# Reshaping a minibinder against a Bacteroidota sigma factor sensor

Our target is a sensor of an ECF-type sigma factor from Bacteroidota, or possibly one domain of it. The site is mostly helical, mixing hydrophobic side chains with many arginines and lysines.

Target sequence: MKTLRIYTLFFALISLAFSAQAQGRRGGQRGEKIDAARTAFLTDKMKLTPEQAQKFWPLYNEFDAKRKELRQKGRPFKGQNLETLSDAQIKDQMTLMFDNRQKELNLDKEYADKFQKVISVRQLAAMYKGEREFTKALLQKLNESKVGPAED

Starting binder, 65 residues in three helices: MTDEEIYMLLVRFAENPGGSTLSDEELEAIIDFLADHASNPDAQRLLEEAERELERRRRRRRRRR

The predicted pose of the binder on its target:
Amino acid sequence: MKTLRIYTLFFALISLAFSAQAQGRRGGQRGEKIDAARTAFLTDKMKLTPEQAQKFWPLYNEFDAKRKELRQKGRPFKGQNLETLSDAQIKDQMTLMFDNRQKELNLDKEYADKFQKVISVRQLAAMYKGEREFTKALLQKLNESKVGPAED
Amino acid sequence: MTDEEIYMLLVRFAENPGGSTLSDEELEAIIDFLADHASNPDAQRLLEEAERELERRRRRRRRRR
Repeated sequence: MKTLRIYTLFFALISLAFSAQAQGRRGGQRGEKIDAARTAFLTDKMKLTPEQAQKFWPLYNEFDAKRKELRQKGRPFKGQNLETLSDAQIKDQMTLMFDNRQKELNLDKEYADKFQKVISVRQLAAMYKGEREFTKALLQKLNESKVGPAED
Repeated sequence: MTDEEIYMLLVRFAENPGGSTLSDEELEAIIDFLADHASNPDAQRLLEEAERELERRRRRRRRRR
């Protein structure tokens, strides 16, 4: 069961990152280990060749940076109290939110085309699925670490 | 903000009650990330905690304490 082994290695890597905390290390070192685990997980899930990986990862990092900027800009009412905003200001922020969501979709489509110049459509589908699986496992692990009294 | 930076903030938030080591800007960054995954119950739980901490800080500032 190759899929089960991949998830076992993935959970082991995340658990190792959480264990490094016991030495008084800051979350920054754990963030670096988690990001490395994500990269390793996706590379394996997509079955990237070394040549594909060299071309794919710079392109992916470019895509991800742009995606995150749009998501950050598109959050309405960030740090604001609705009671201090006029109806016009609220409408402007709703328009901005919709505009940024459209830009995110356009970015997804643009980079789906760019990725397919380097990887197959099947590998691209594995990337999308793998991202969701990794995020789900990470969030589950973070939530479990908050409710783990046996480790105190 | 990169994936590495977001992961670092999420870990710091989970390790400390109420995200006490994160600035308001850092809390808003993880809220943005968690909101993108709000259909995930673990993300929703963490999101509610982060939003509650920001509200708590705004109340404290209104009291000037």

Every structure and binding outcome here is computed, not measured. Substitutions are always in the binder, and each candidate is compared with the parent sequence, the best design so far.

## Threonine 2 to serine, methionine 8 to valine, asparagine 40 to aspartate

This candidate's predicted affinity comes out ahead, and it becomes the parent sequence. Ser2 and Asp40, both in loops, settle against target Lys68 and Lys136 respectively, the latter a favorable charge pairing. Val8, in helix 1, gives up methionine's contact with target Gly28. The whole pose shifts, letting binder Tyr7 hydrogen-bond to target Thr135, so no single substitution gets the credit.

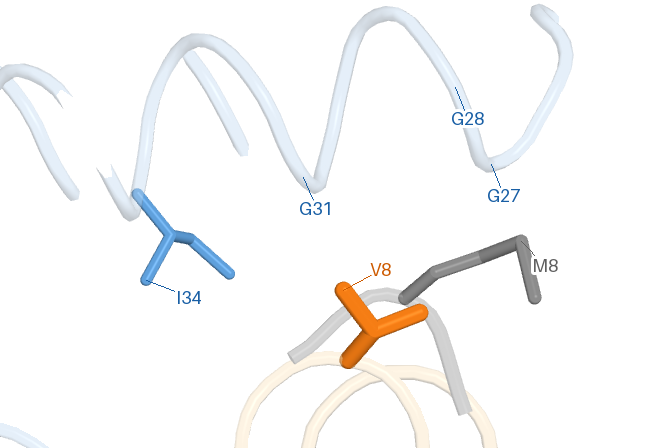
Methionine 8 (gray, old) to valine (orange, new), with target Gly27, Gly28, Gly31 and Ile34 (blue). These views use one predicted model apiece and draw its polar contacts as dashes; a bond that most other predictions lack is treated as absent in the text.

## Arginine 12 to asparagine, glutamate 28 to arginine, aspartate 42 to glutamine, arginine 45 to methionine

With these introduced, the modelled complex is weaker. Asn12 replaces a repulsion with a hydrogen bond to target Arg30, while Gln42 and Met45 both engage target Asn143. But Arg28 loses touch with target Arg75 and Lys78, perhaps repelled by them.

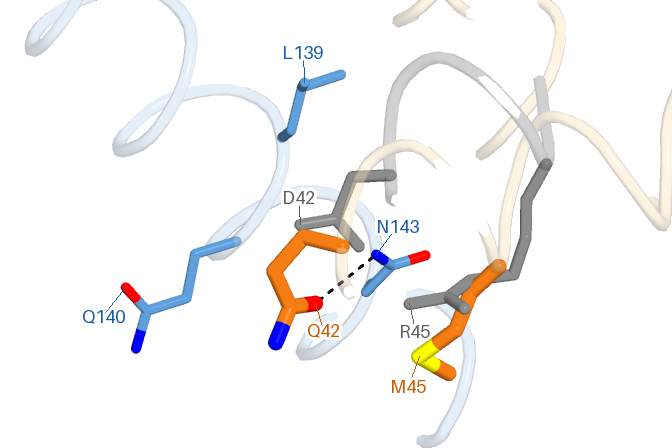
Aspartate 42 to glutamine and arginine 45 to methionine, with target Leu139, Gln140 and Asn143.

## Valine 11 to glutamate, proline 17 to tryptophan, glycine 18 to phenylalanine, glutamate 28 to histidine

The predicted grip loosens sharply, and no reliable pose emerges. Val11 rests against target Arg30 in the parent, near hydrophobic residues that may disfavor a charge. Replacing proline and glycine could also reshape the binder's loop.

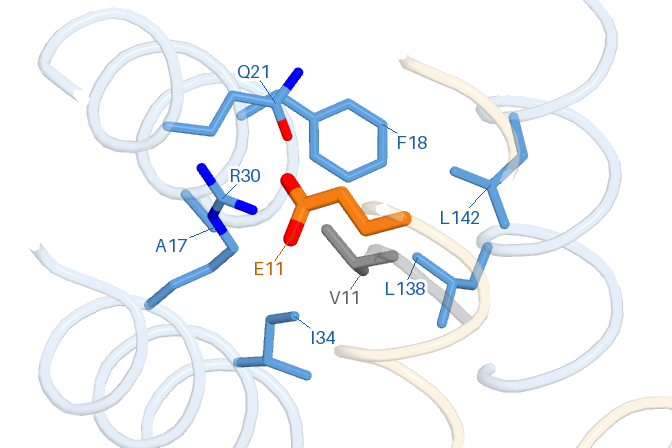
Valine 11 to glutamate, with target Arg30, Ile34, Leu142 and neighbors.

## Valine 11 to tyrosine, phenylalanine 13 to glutamate, glutamate 15 to threonine, aspartate 42 to threonine

The computed verdict is much weaker binding, with the placement uncertain. Threonine cannot preserve Glu15's salt bridge to target Arg30, and Phe13, which has no lasting target contact, may support the binder's fold.

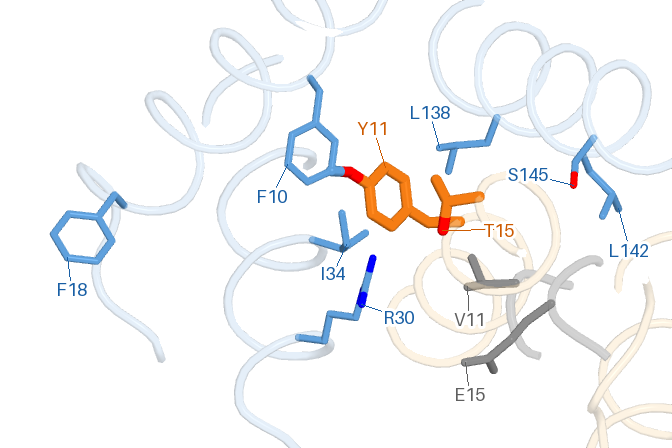
Valine 11 to tyrosine and glutamate 15 to threonine, with target Phe18, Arg30, Ile34 and neighbors.

## Glutamate 15 to methionine, aspartate 40 to serine, aspartate 42 to serine

Predicted affinity falls far behind, without a trustworthy pose. The lost carboxylates face target Arg30, Lys136 and Asn143 in the parent, and neutral replacements plausibly suit those partners less well.

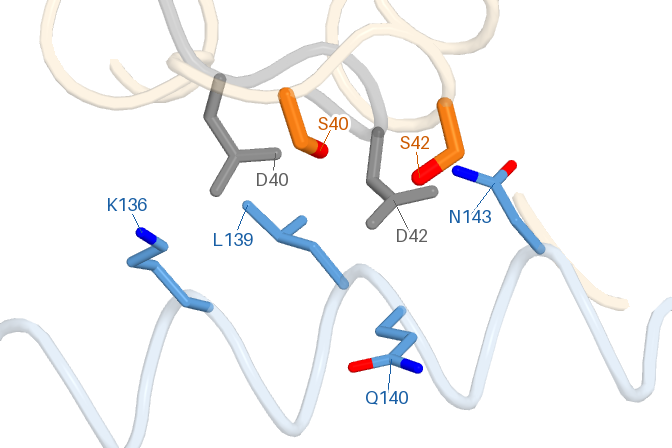
Aspartates 40 and 42 to serine, overlaid on the parent's pose, with target Lys136, Leu139, Gln140 and Asn143.

## Glutamate 15 to tyrosine, glycine 18 to glutamate

The modelled complex is much weaker, its arrangement unresolved. Again the salt bridge to target Arg30 is removed, though losing a flexible loop glycine may also matter.

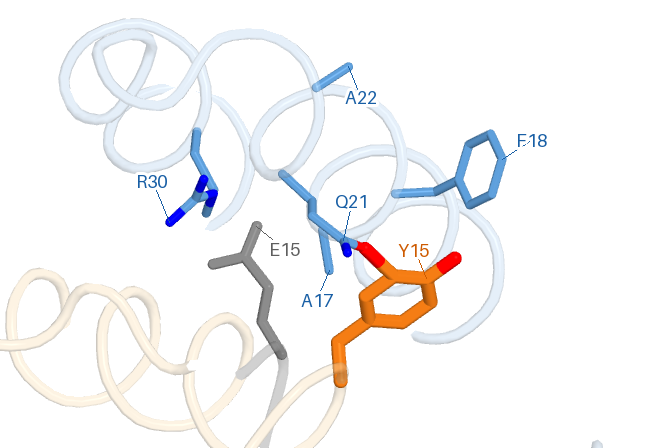
Glutamate 15 to tyrosine, with target Phe18, Gln21, Arg30 and neighbors.

## Arginine 12 to lysine, glutamate 25 to leucine, phenylalanine 33 to tyrosine, aspartate 42 to glutamate

The expected grip loosens greatly, leaving no dependable pose. Three substitutions look conservative, though Phe33 and Asp42 both lie against the target. Leucine, however, cannot make Glu25's salt bridges to target Arg75 and Lys78.

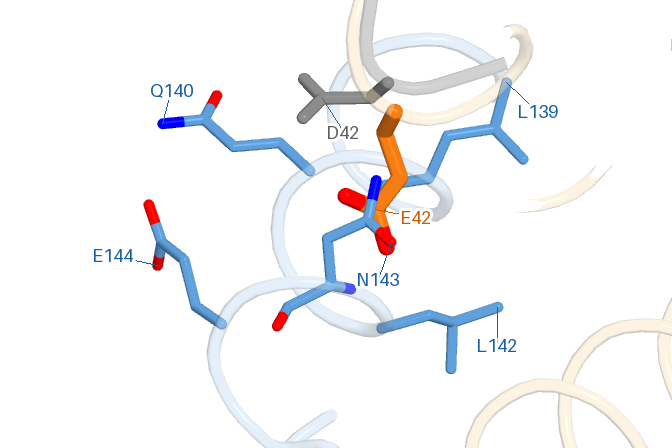
Aspartate 42 to glutamate, overlaid on the parent's pose, with target Leu139, Gln140, Asn143 and neighbors.

## Histidine 37 to tyrosine, arginine 45 to lysine

The prediction is improved binding, and both substitutions carry forward. His37, in helix 2, rests only on target Thr135; the longer tyrosine hydrogen-bonds to it and also lies against Arg132 and Lys136. Binder Leu10 and Leu34 now meet target Leu139. Lys45 stays marginal, so tyrosine is the likelier cause, though it is not tested alone.

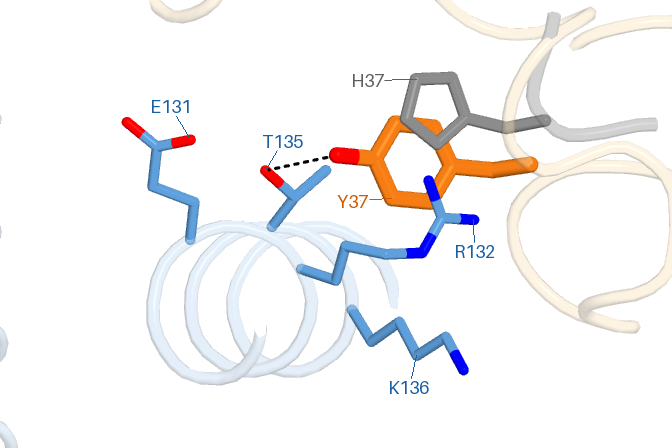
Histidine 37 to tyrosine, with target Glu131, Arg132, Thr135 and Lys136.

## Glutamate 4 to aspartate, leucine 10 to glutamate, aspartate 36 to arginine

Computed affinity comes out far behind, with no convincing pose. Glu10 puts a charge where leucine covers target Leu139, and Arg36 puts a positive side chain near target Arg132. Either could be costly.

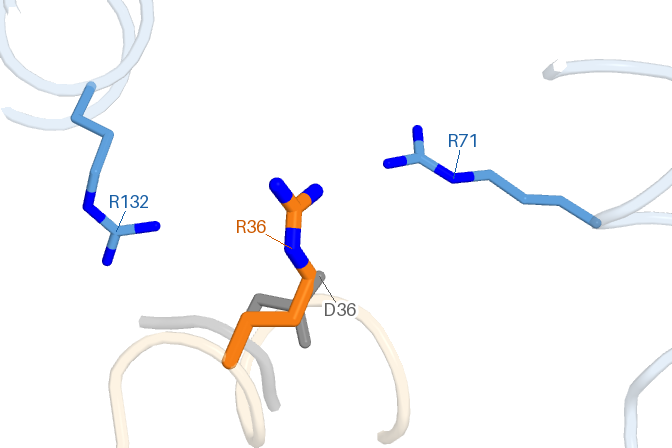
Aspartate 36 to arginine, overlaid on the parent's pose, with target Arg71 and Arg132.

## Serine 2 to alanine, glutamate 5 to aspartate, tyrosine 7 to phenylalanine, aspartate 42 to leucine

The predicted complex is much weaker. Phe7 and Leu42 keep their packing but lose the hydrogen bonds to target Thr135 and Asn143, suggesting that shape alone is insufficient. Asp5 still pairs with target Lys68 but approaches the like-charged Asp35, while Ala2 disengages.

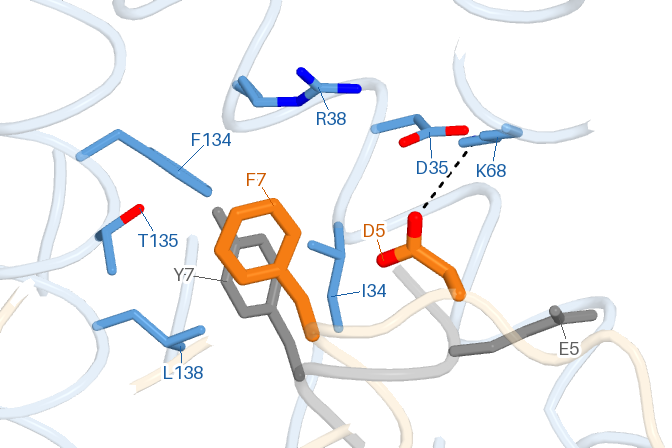
Tyrosine 7 to phenylalanine and glutamate 5 to aspartate, with target Asp35, Lys68, Thr135 and neighbors.

## Leucine 10 to isoleucine, aspartate 42 to asparagine, alanine 43 to leucine, arginine 58 to glutamate

The modelled grip loosens severely, and the pose is in doubt. The first three positions all border target Leu139, where altered branching and added bulk may spoil the fit.

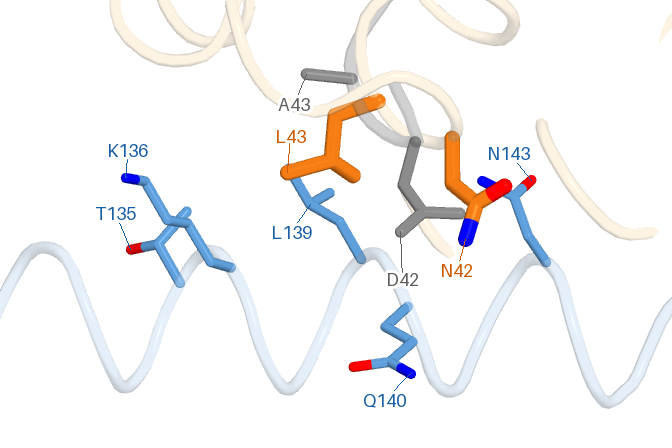
Aspartate 42 to asparagine and alanine 43 to leucine, overlaid on the parent's pose, with target Leu139, Asn143 and neighbors.

## Methionine 1 to tyrosine, aspartate 3 to tryptophan, glutamate 15 to glutamine, aspartate 36 to tryptophan

The forecast is greatly weakened binding, without a settled pose. Asp3's salt bridges to target Arg38, Arg67 and Arg71 become impossible, as does Glu15's to Arg30. Three new aromatic side chains may also crowd the interface.

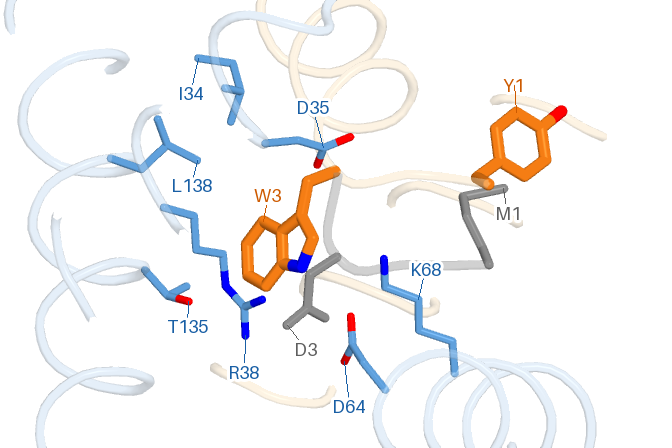
Aspartate 3 to tryptophan and methionine 1 to tyrosine, with target Arg38, Asp64, Lys68 and neighbors.

## Methionine 1 to leucine, glutamate 4 to tyrosine

Predicted affinity comes out behind. Leu1 stays peripheral, like methionine. Tyr4 removes a repulsion with target Asp35 but loses contact with Gly31, so the ring may fit this spot poorly.

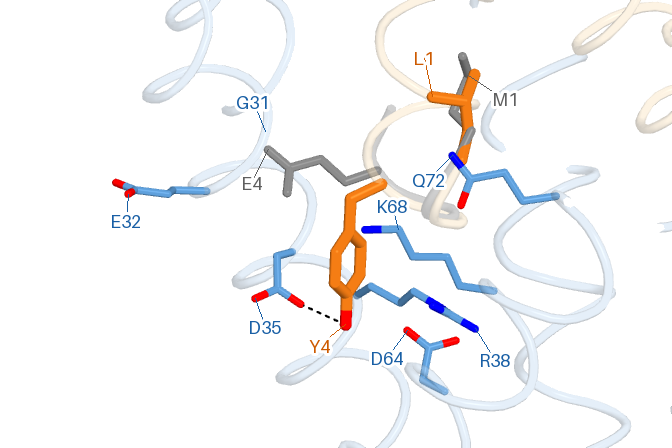
Glutamate 4 to tyrosine and methionine 1 to leucine, with target Gly31, Asp35, Lys68 and neighbors.

## Glutamate 4 to threonine, alanine 29 to valine, serine 39 to aspartate, leucine 46 to phenylalanine

The computed complex is tighter, giving us a new parent sequence. Thr4 keeps the contact with target Gly31 and turns the repulsion with Asp35 into a hydrogen bond. Phe46, in helix 3, extends leucine's contact with target Leu139 to Leu142 and Asn143. Both plausibly help; Asp39 only grazes the target, and Val29 stays clear.

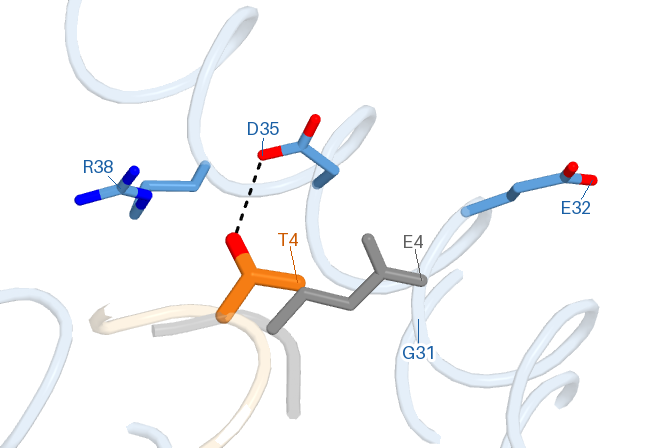
Glutamate 4 to threonine, with target Gly31, Glu32, Asp35 and Arg38.

## Threonine 4 to tyrosine, alanine 14 to leucine, glutamate 49 to tyrosine

The predicted grip loosens markedly. Tyr4 again misses target Gly31 and forfeits the Asp35 hydrogen bond. Leu14 and Tyr49 both lose target Lys146, and binder Leu10 leaves target Leu139, suggesting that the extra bulk unseats the binder.

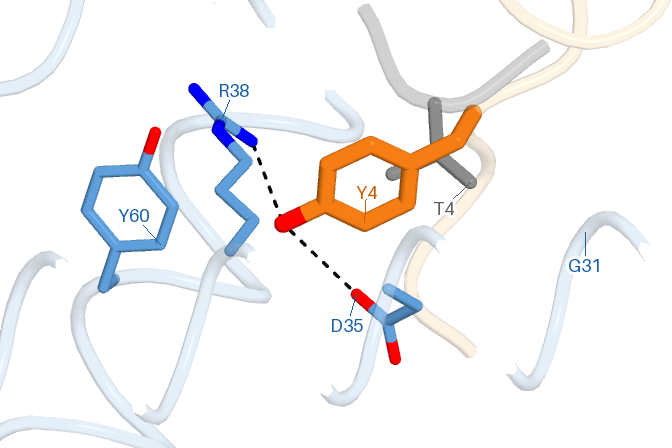
Threonine 4 to tyrosine, with target Gly31, Asp35, Arg38 and Tyr60.

## Valine 11 to tryptophan, glutamate 25 to glutamine, phenylalanine 46 to valine

The modelled result is weakened binding. Trp11 reaches more of the target, including Phe18 and Ile34, and Gln25 loses only a faint contact. But Val46 retreats from target Leu139, Leu142 and Asn143, which may outweigh any gain.

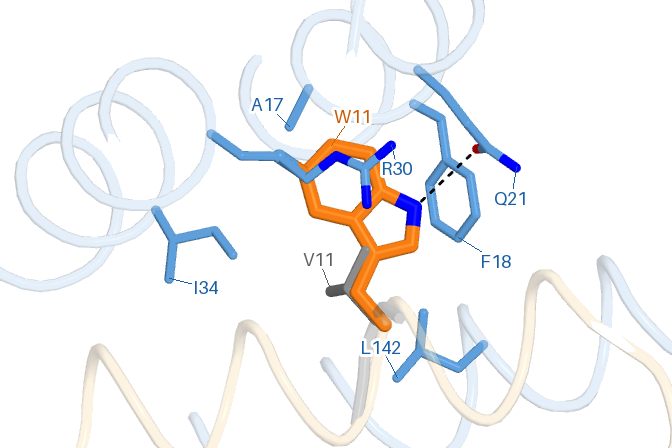
Valine 11 to tryptophan, with target Phe18, Arg30, Ile34, Leu142 and neighbors.

## Aspartate 32 to glutamate, alanine 43 to glutamine

Expected affinity falls far behind. Glu32 keeps its charge but loses the salt bridge to target Arg75, perhaps because it is too long. Gln43 presses onto target Leu139, while binder Asp40 leaves target Lys136. These modest changes do not fully explain so large a drop.

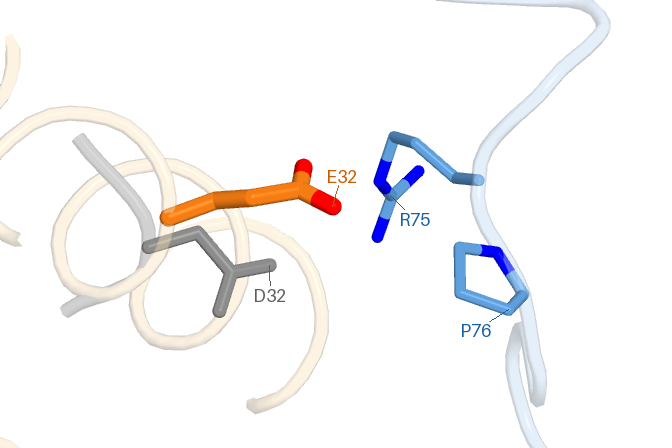
Aspartate 32 to glutamate, with target Arg75 and Pro76.

## Aspartate 3 to arginine, glutamate 49 to alanine

The predicted complex is about as tight as before, so the parent stays. Arg3 trades the bridges to target arginines for one to Glu131, while Ala49 drops the bridge to target Lys146. Binder Thr4 gains a hydrogen bond to target Arg38, but binder Asp32 loses Arg75. The contacts do not readily explain the tie.

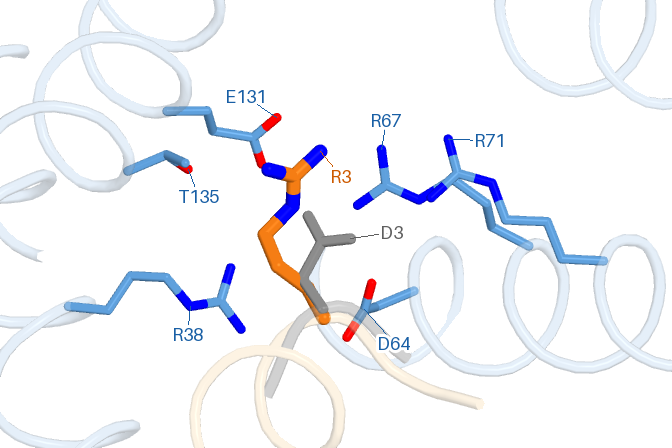
Aspartate 3 to arginine, with target Arg38, Arg67, Arg71, Glu131 and neighbors.

## What the target wants

The best design carries Ser2, Thr4, Val8, Val29, Tyr37, Asp39, Asp40, Lys45 and Phe46. It is predicted to bind far better than the start, through a confidently modelled interface.

Final sequence: MSDTEIYVLLVRFAENPGGSTLSDEELEVIIDFLADYADDPDAQKFLEEAERELERRRRRRRRRR

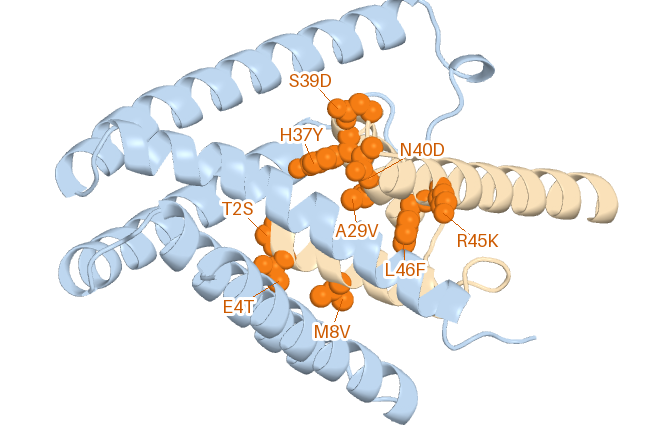
The final complex, target pale blue and binder pale orange, with substituted side chains as orange spheres.

Because substitutions come in groups, the lessons for individual positions are inferences. The predictions favor hydrophobic cover for target Leu139 and Leu142, from binder Leu10, Val11, Ala14, Leu34 and Phe46. They favor tyrosines at binder positions 7 and 37, which both pack and hydrogen-bond to target Thr135, and a small hydrogen-bond donor at position 4, facing target Asp35.

Around these, they favor acidic side chains: binder Glu15 for target Arg30, Asp32 for Arg75, Asp40 for Lys136 and Asp42 for Asn143. Every candidate that replaces Glu15 or Asp42 fares worse, whereas the salt bridges of binder Asp3 and Glu49 appear more negotiable.

The predictions argue against bulk at binder positions 4, 14 and 43, charge at 10 and 11, and stripping hydrogen-bonding groups from positions 7 and 42.